The target was holo-[acyl-carrier-protein] synthase from Nitrospirota, an enzyme that attaches a phosphopantetheine arm to acyl carrier protein.

Target sequence, possibly one domain of the protein: MVLHQGIDIVNIPKFTEFCVRHAAAMDDIFTANEIASSKEYRRSADRLAGRFAAKEACLKALGIGFTGSSAFGVLKQVEIKNKPSGKPEITLHGFVMSVCKRKNINGFNVSISHSGDYAVSMVTLTEE

The site combined helical surfaces bearing Phe15, Phe18, Phe52 and several charged residues, a strand from Asp8 to Asn11, and a glycine-rich loop from Gly63 to Phe72. The binder was a 63-residue minibinder that faced this site with two helices.

Starting binder: MSRRLRRKVFRLLSRIMPGDMEDQLFEAMDLVYRNKEGEISEEELEREVEELRRRFEEEVRRR

Predicted structure:
Amino acid sequence: MVLHQGIDIVNIPKFTEFCVRHAAAMDDIFTANEIASSKEYRRSADRLAGRFAAKEACLKALGIGFTGSSAFGVLKQVEIKNKPSGKPEITLHGFVMSVCKRKNINGFNVSISHSGDYAVSMVTLTEE
Amino acid sequence: MSRRLRRKVFRLLSRIMPGDMEDQLFEAMDLVYRNKEGEISEEELEREVEELRRRFEEEVRRR
Repeated sequence: MVLHQGIDIVNIPKFTEFCVRHAAAMDDIFTANEIASSKEYRRSADRLAGRFAAKEACLKALGIGFTGSSAFGVLKQVEIKNKPSGKPEITLHGFVMSVCKRKNINGFNVSISHSGDYAVSMVTLTEE
Repeated sequence: MSRRLRRKVFRLLSRIMPGDMEDQLFEAMDLVYRNKEGEISEEELEREVEELRRRFEEEVRRR
């Protein structure tokens, strides 16, 4: 068993300012479900920044850079949802999912935490 | 954005993201969207990306 790990920290105000300035980026980075579910959360900016951190942590764990025709569409392929308990979970799509299949990666674990102005996420991927 | 410029931009972003240089990442992202939104031309985007690349390389050397 091989573990692939990634960690990322995001300044919430800086990320939020970017999203306000460039509203079109939201659709490139996030799925419609991620946007809608984040708006239902009391601290929606925190949730979006945490999901952004998780997406980046996942790409770091896989060693994947930015590709394709959209500026940040690869981030959208790493979808973050929350179980009823509040626990985050990862669903992969497209190119990112195909990379995982080629590398025999079938375990996906994510944790997200917030403190002050920062969101942090750790992603652990299990290769068998 | 032309294919050539897109490749240059995406290559730089792919180096910045794993390097944990959050400020450079947001600066690069901002440049991309300013070009997409028509605020800066492809020529200006290329110049700004090259300048960001030089600053990024200098920061990497300091580590």

All structures and binding effects described here were computed by a prediction model, and none was measured in a laboratory. Each variant was built from and compared with the baseline, the best design up to that point. Mutations always refer to the binder.

## Variant 1: P18Y + D30S

Binder Pro18, in the first helix, only grazed target Lys60, while Asp30, in the second, formed a salt bridge with target Arg21 and a hydrogen bond with His22. The variant was predicted to bind better and became the baseline. Tyr18 lay against target Lys60, Gly63 and Ile64 and hydrogen-bonded to the backbone of Leu59 and Ile64. Ser30 kept only the His22 bond. The tyrosine's reach probably explained the gain, although neither mutation was tried alone.

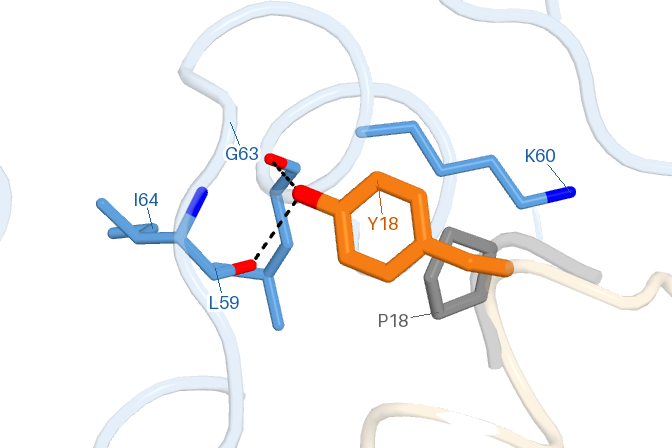
P18Y beside target Leu59, Lys60, Gly63 and Ile64, with the old side chain in gray, the new one in orange and target residues in blue. Only one of the repeated predictions is pictured each time, with dashes for its possible hydrogen bonds; some don't hold up in repeat predictions, and the text doesn't count them.

## Variant 2: M17P + E37K

Binder Met17 rested on target Glu56, Leu59 and Phe66, and Glu37 hydrogen-bonded to target His22. Together the mutations were expected to reduce affinity, and they were dropped. Lys37 still bonded to His22 and reached the backbone of Arg21. Pro17 traded the methionine's packing for a backbone hydrogen bond to Lys60, while neighboring Tyr18 lost its bonds to Leu59 and Ile64 and bonded to Lys60 instead. Proline may have both removed a nonpolar anchor and distorted the helix end.

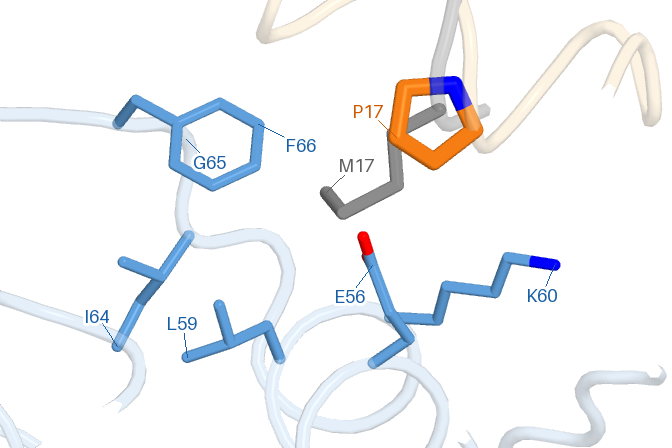
M17P with target Glu56, Leu59, Lys60 and Phe66.

## Variant 3: L13F

Leu13, in the binder's first helix, sat against target Phe66 and Phe72. Phenylalanine here was predicted to impair binding, so leucine stayed. The ring touched both residues and also Ala71, but binder Val32 lost contact with Phe72. The larger side chain probably crowded a space shared by the two helices.

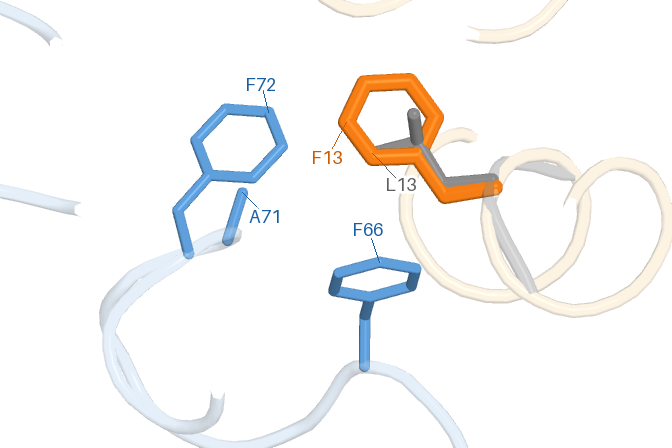
L13F with target Phe66, Ala71 and Phe72.

## Variant 4: S14V + Y18Q

Binder Ser14 hydrogen-bonded to the backbone of target Phe66, and Tyr18 engaged the stretch from Leu59 to Ile64. This variant was predicted to bind worse and was set aside. Val14 merely brushed Phe66, Gln18 hardly reached Lys60, and binder Phe10 lost contact with target Thr67. Both mutations removed a hydroxyl group suited to bonding with exposed backbone, so either could have been responsible.

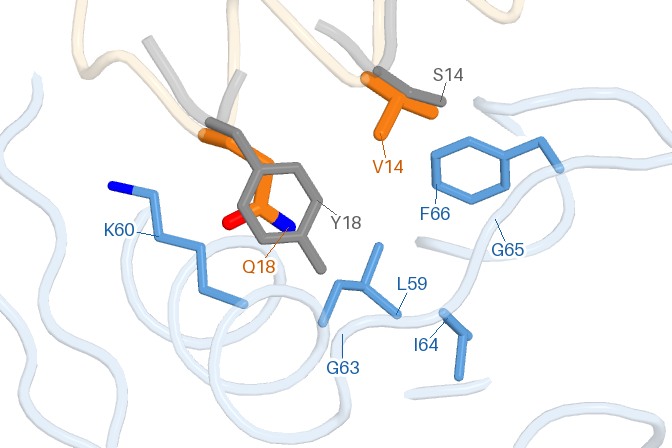
S14V + Y18Q with target Leu59, Lys60, Gly63, Ile64 and Phe66.

## Variant 5: Y33M

Tyr33, in the binder's second helix, contacted target Phe18, His22, Ala25 and Phe72 and hydrogen-bonded to Asp28. Methionine was expected to enhance affinity and entered the baseline. It gave up Asp28, kept the other partners and added Ala24, though binder Leu13 slipped off Phe72. A flexible nonpolar chain apparently fitted this largely hydrophobic recess better than a rigid ring, even at the cost of a hydrogen bond.

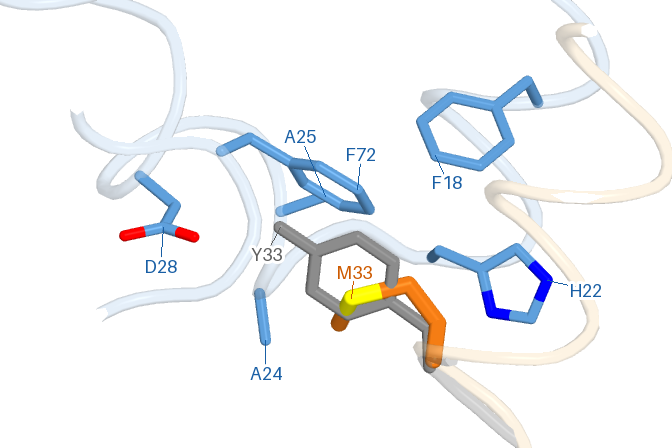
Y33M with target Phe18, His22, Ala24, Ala25, Asp28 and Phe72.

## Variant 6: S30L + E39Q

Binder Ser30 hydrogen-bonded to target His22, and Glu39, in a loop after the second helix, paired with target Arg21. The combination was predicted to bind far worse and was discarded. No reliable placement of the binder emerged, so its new contacts could not be read. Leucine may have been too bulky beside His22, but this variant could not separate that from the loss of the glutamate's charge.

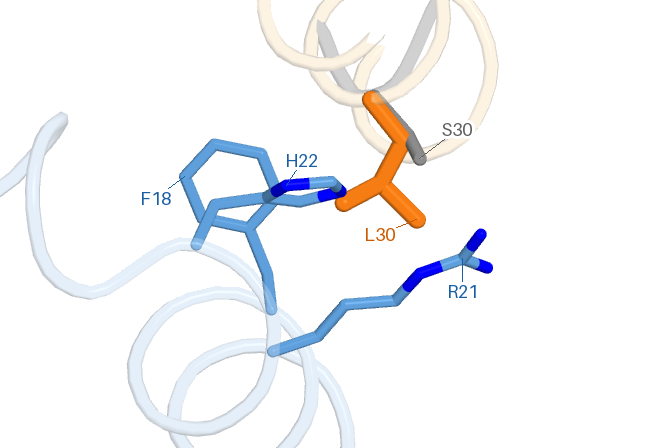
S30L, laid onto the baseline's pose, with target Phe18, Arg21 and His22.

## Variant 7: D23K

Asp23, early in the binder's second helix, formed a salt bridge with target Lys14. Reversing its charge was predicted to impair binding severely, and aspartate was retained. The complex no longer had a trustworthy modelled arrangement. Most likely, an attraction to Lys14 had become a repulsion.

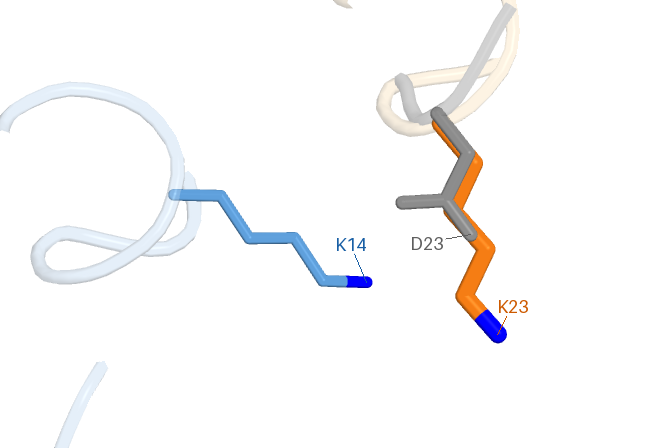
D23K, laid onto the baseline's pose, with target Lys14.

## Variant 8: F10Q + S14T

Binder Phe10 lay along target Phe66, Thr67 and Ala71, and Ser14 bonded to the Phe66 backbone. The pair was predicted to improve binding and was carried forward. Gln10 preserved the ring's contacts and added hydrogen bonds to the backbone of Gly68 and Ser70. Thr14 kept the serine's bond and also touched Gly65. Nearby, binder Arg6 now bonded to the Gly68 backbone and met Ser69 and Ser70. The first helix seemed to fit the loop more closely, though the credit could not be divided between the mutations.

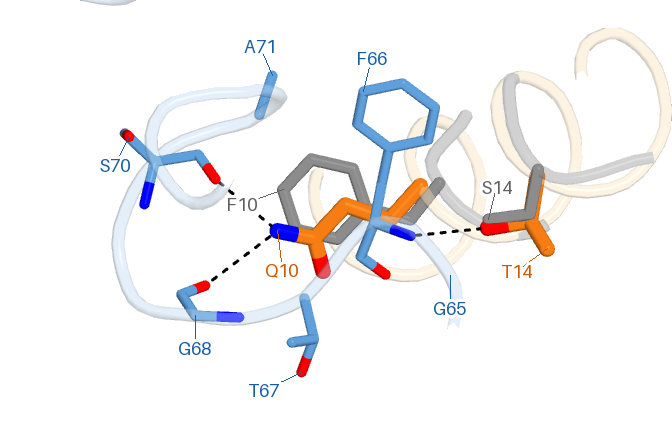
F10Q + S14T with the target loop from Gly65 to Ala71.

## Variant 9: Q10F + M33Y

Binder Gln10 bonded to the target loop's backbone, and Met33 occupied the recess by target Phe18 and Ala24. Restoring both original aromatic residues was expected to reduce affinity, and the baseline stood. Phe10 still touched the loop but made no hydrogen bonds, and binder Arg6 lost its bond to Gly68. Tyr33 regained Asp28 and gave up Ala24. Since methionine had already been favored over tyrosine, the result did not establish how much position 10 contributed.

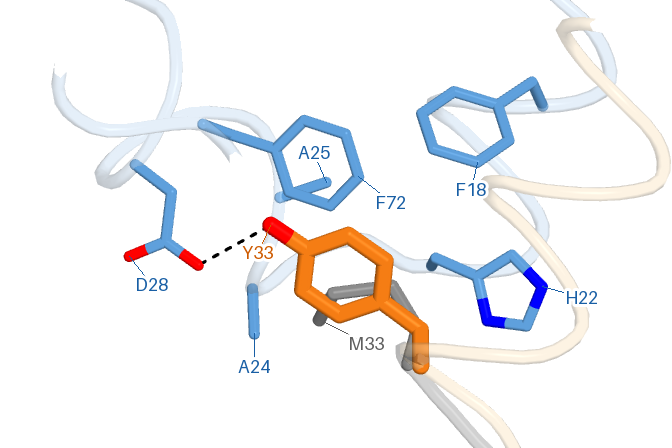
M33Y with target Phe18, His22, Ala24, Ala25, Asp28 and Phe72.

## Variant 10: F26V + R34Q

Phe26, in the binder's second helix, nestled among target Lys14, Phe15, Phe18 and Phe52, while Arg34 lay near the like-charged target Arg21. A large loss of affinity was predicted, and neither mutation was kept. The binder could not be positioned with confidence. Removing a repulsion should have done little harm, so the likelier cause was that valine could not fill the aromatic pocket.

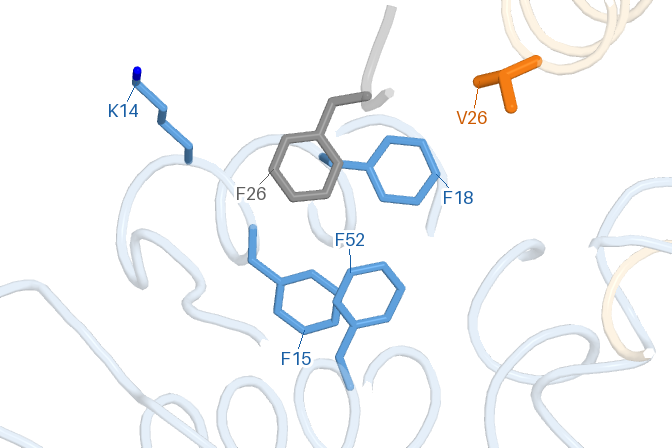
F26V, laid onto the baseline's pose, with target Lys14, Phe15, Phe18 and Phe52.

## Variant 11: E39R

Binder Glu39 formed a salt bridge with target Arg21. With arginine in its place, predicted binding was essentially unchanged, and the baseline remained. Arg39 found no lasting partner, and binder Arg34 no longer sat close to Arg21. This peripheral salt bridge appeared dispensable, which pointed to Leu30 as the more probable problem in S30L + E39Q.

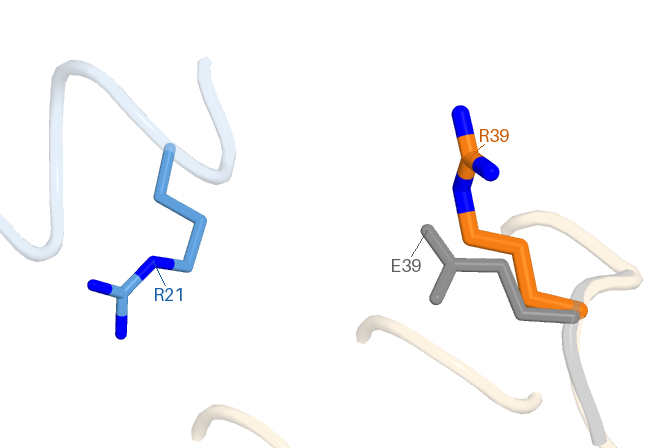
E39R with target Arg21.

## Variant 12: S30G

Binder Ser30 touched target Phe18 and hydrogen-bonded to His22. The glycine variant was predicted to bind about equally well and was not adopted. Gly30 made only glancing contact with either residue, binder Met33 lost Phe18, and Glu37 lost its bond to His22. The hydrogen bonds to His22 thus seemed to matter little, and staying small may have been the main requirement at position 30.

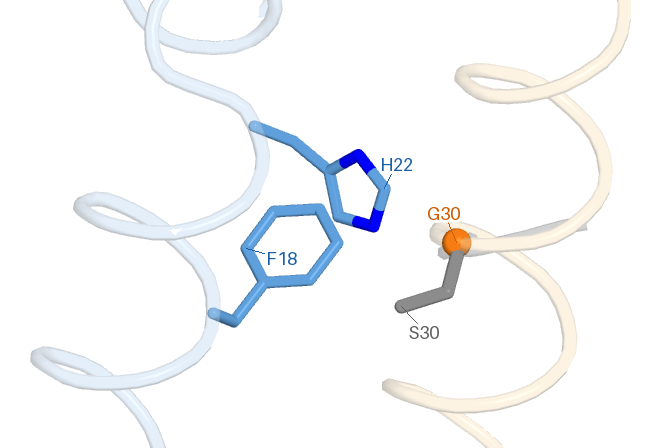
S30G with target Phe18 and His22.

## Variant 13: R6I

Arg6, near the start of the binder, bonded to the backbone of target Gly68 and lay against Ser69 and Ser70. Isoleucine was expected to leave affinity much as it was, so arginine stayed. Ile6 kept the serine contacts without the hydrogen bond, suggesting that this edge position needed neither that bond nor a charge.

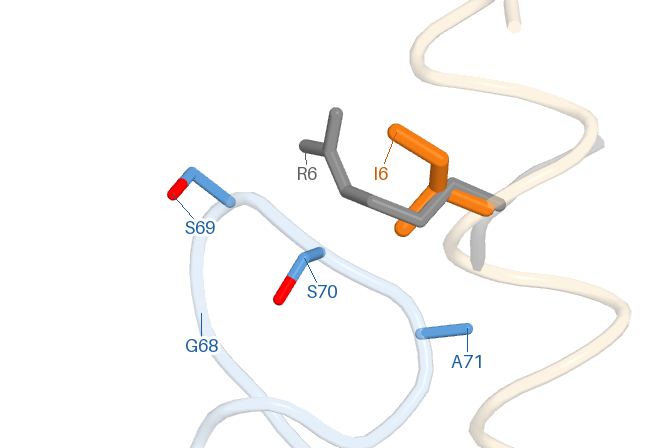
R6I with target Gly68, Ser69, Ser70 and Ala71.

## Variant 14: M17K + M29I

Binder Met17 contacted target Glu56, Leu59, Lys60 and Phe66, and Met29 reached target Phe18, Ile29, Phe52 and Phe72. These mutations were predicted to impair binding greatly and were abandoned. Lys17 kept the same neighbors but brought a positive charge next to Lys60 and nonpolar side chains. The shorter, branched isoleucine lost target Ile29 and Phe52, while binder Leu13 lost Phe72 and Met33 lost Phe18. A misplaced charge, a loosened hydrophobic center or both could have accounted for the result.

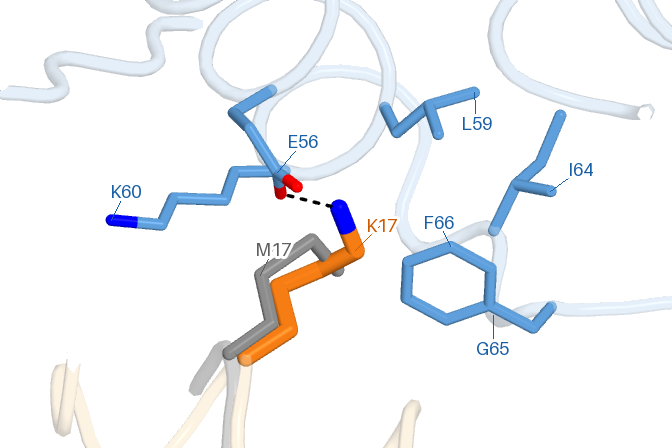
M17K with target Glu56, Leu59, Lys60 and Phe66.

## Variant 15: R6L + Q10L

Binder Arg6 and Gln10 both lay along the target loop and hydrogen-bonded to its backbone. Little change in affinity was predicted with two leucines, and the baseline was kept. Leu6 touched target Ser69, Ser70 and Ala71, and Leu10 touched Phe66, Thr67 and Ala71, without hydrogen bonds. Nonpolar contact could apparently stand in for those bonds, so the gain from F10Q + S14T may have owed more to side-chain shape or to Thr14.

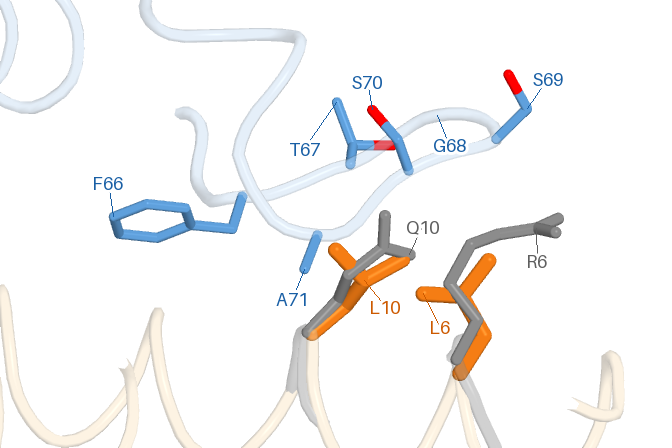
R6L + Q10L with the target loop from Phe66 to Ala71.

## Variant 16: Y18Q + M33Y

Binder Tyr18 bonded to the backbone of target Leu59 and Ile64, and Met33 lay among target Phe18, His22, Ala24, Ala25 and Phe72. The variant was predicted to bind worse and was not kept. Gln18 made no persistent contact, Tyr33 again exchanged Ala24 for Asp28, and binder Val32 lost Ala71. Both mutations had appeared in less favorable designs before, and both may have contributed.

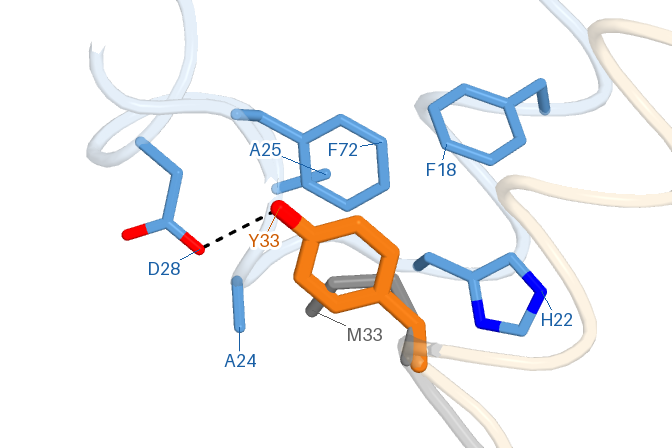
M33Y with target Phe18, His22, Ala24, Ala25, Asp28 and Phe72.

## What the target wants from a binder

The best design was variant 8, carrying F10Q + S14T + P18Y + D30S + Y33M. It was predicted to bind far better than the starting binder, with a confidently modelled interface.

Final binder: MSRRLRRKVQRLLTRIMYGDMEDQLFEAMSLVMRNKEGEISEEELEREVEELRRRFEEEVRRR

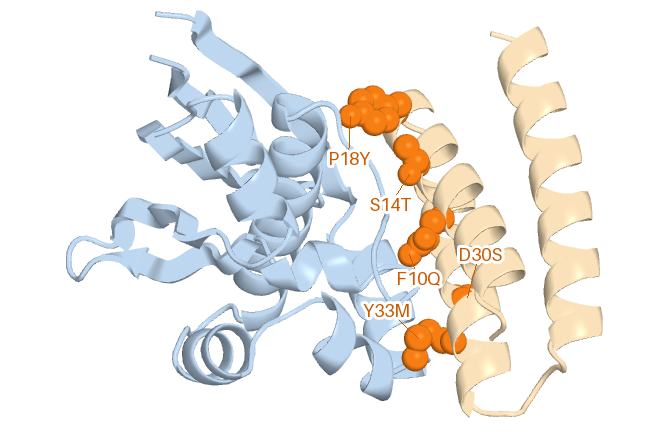
The final complex, with the target in pale blue, the binder in pale orange and side chains that differ from the start as orange spheres.

The predictions favored a closely fitted hydrophobic center. Binder Phe26 filled the pocket formed by target Phe15, Phe18 and Phe52, with long, flexible methionines at positions 29 and 33 beside it. Leu13 and Met17 covered target Phe66. Along the exposed backbone from target Leu59 to Phe66, the preferred binder residues carried hydroxyl groups: a small one at position 14, as in threonine, and a far-reaching tyrosine at 18. The evidence for positions 14, 17, 18, 26 and 29 came only from paired mutations.

Among the charges tested, binder Asp23 opposite target Lys14 mattered most to predicted binding, whereas Glu39 could be reversed. Position 30 accepted serine or glycine, and positions 6 and 10 accepted either polar or aliphatic chains.

The clearest things to avoid were a positive charge at binder position 23, phenylalanine at 13 and tyrosine at 33. With less certainty, the predictions also disfavored shortening residues 26 or 29, proline or lysine at 17, valine at 14, glutamine at 18 and bulk at 30.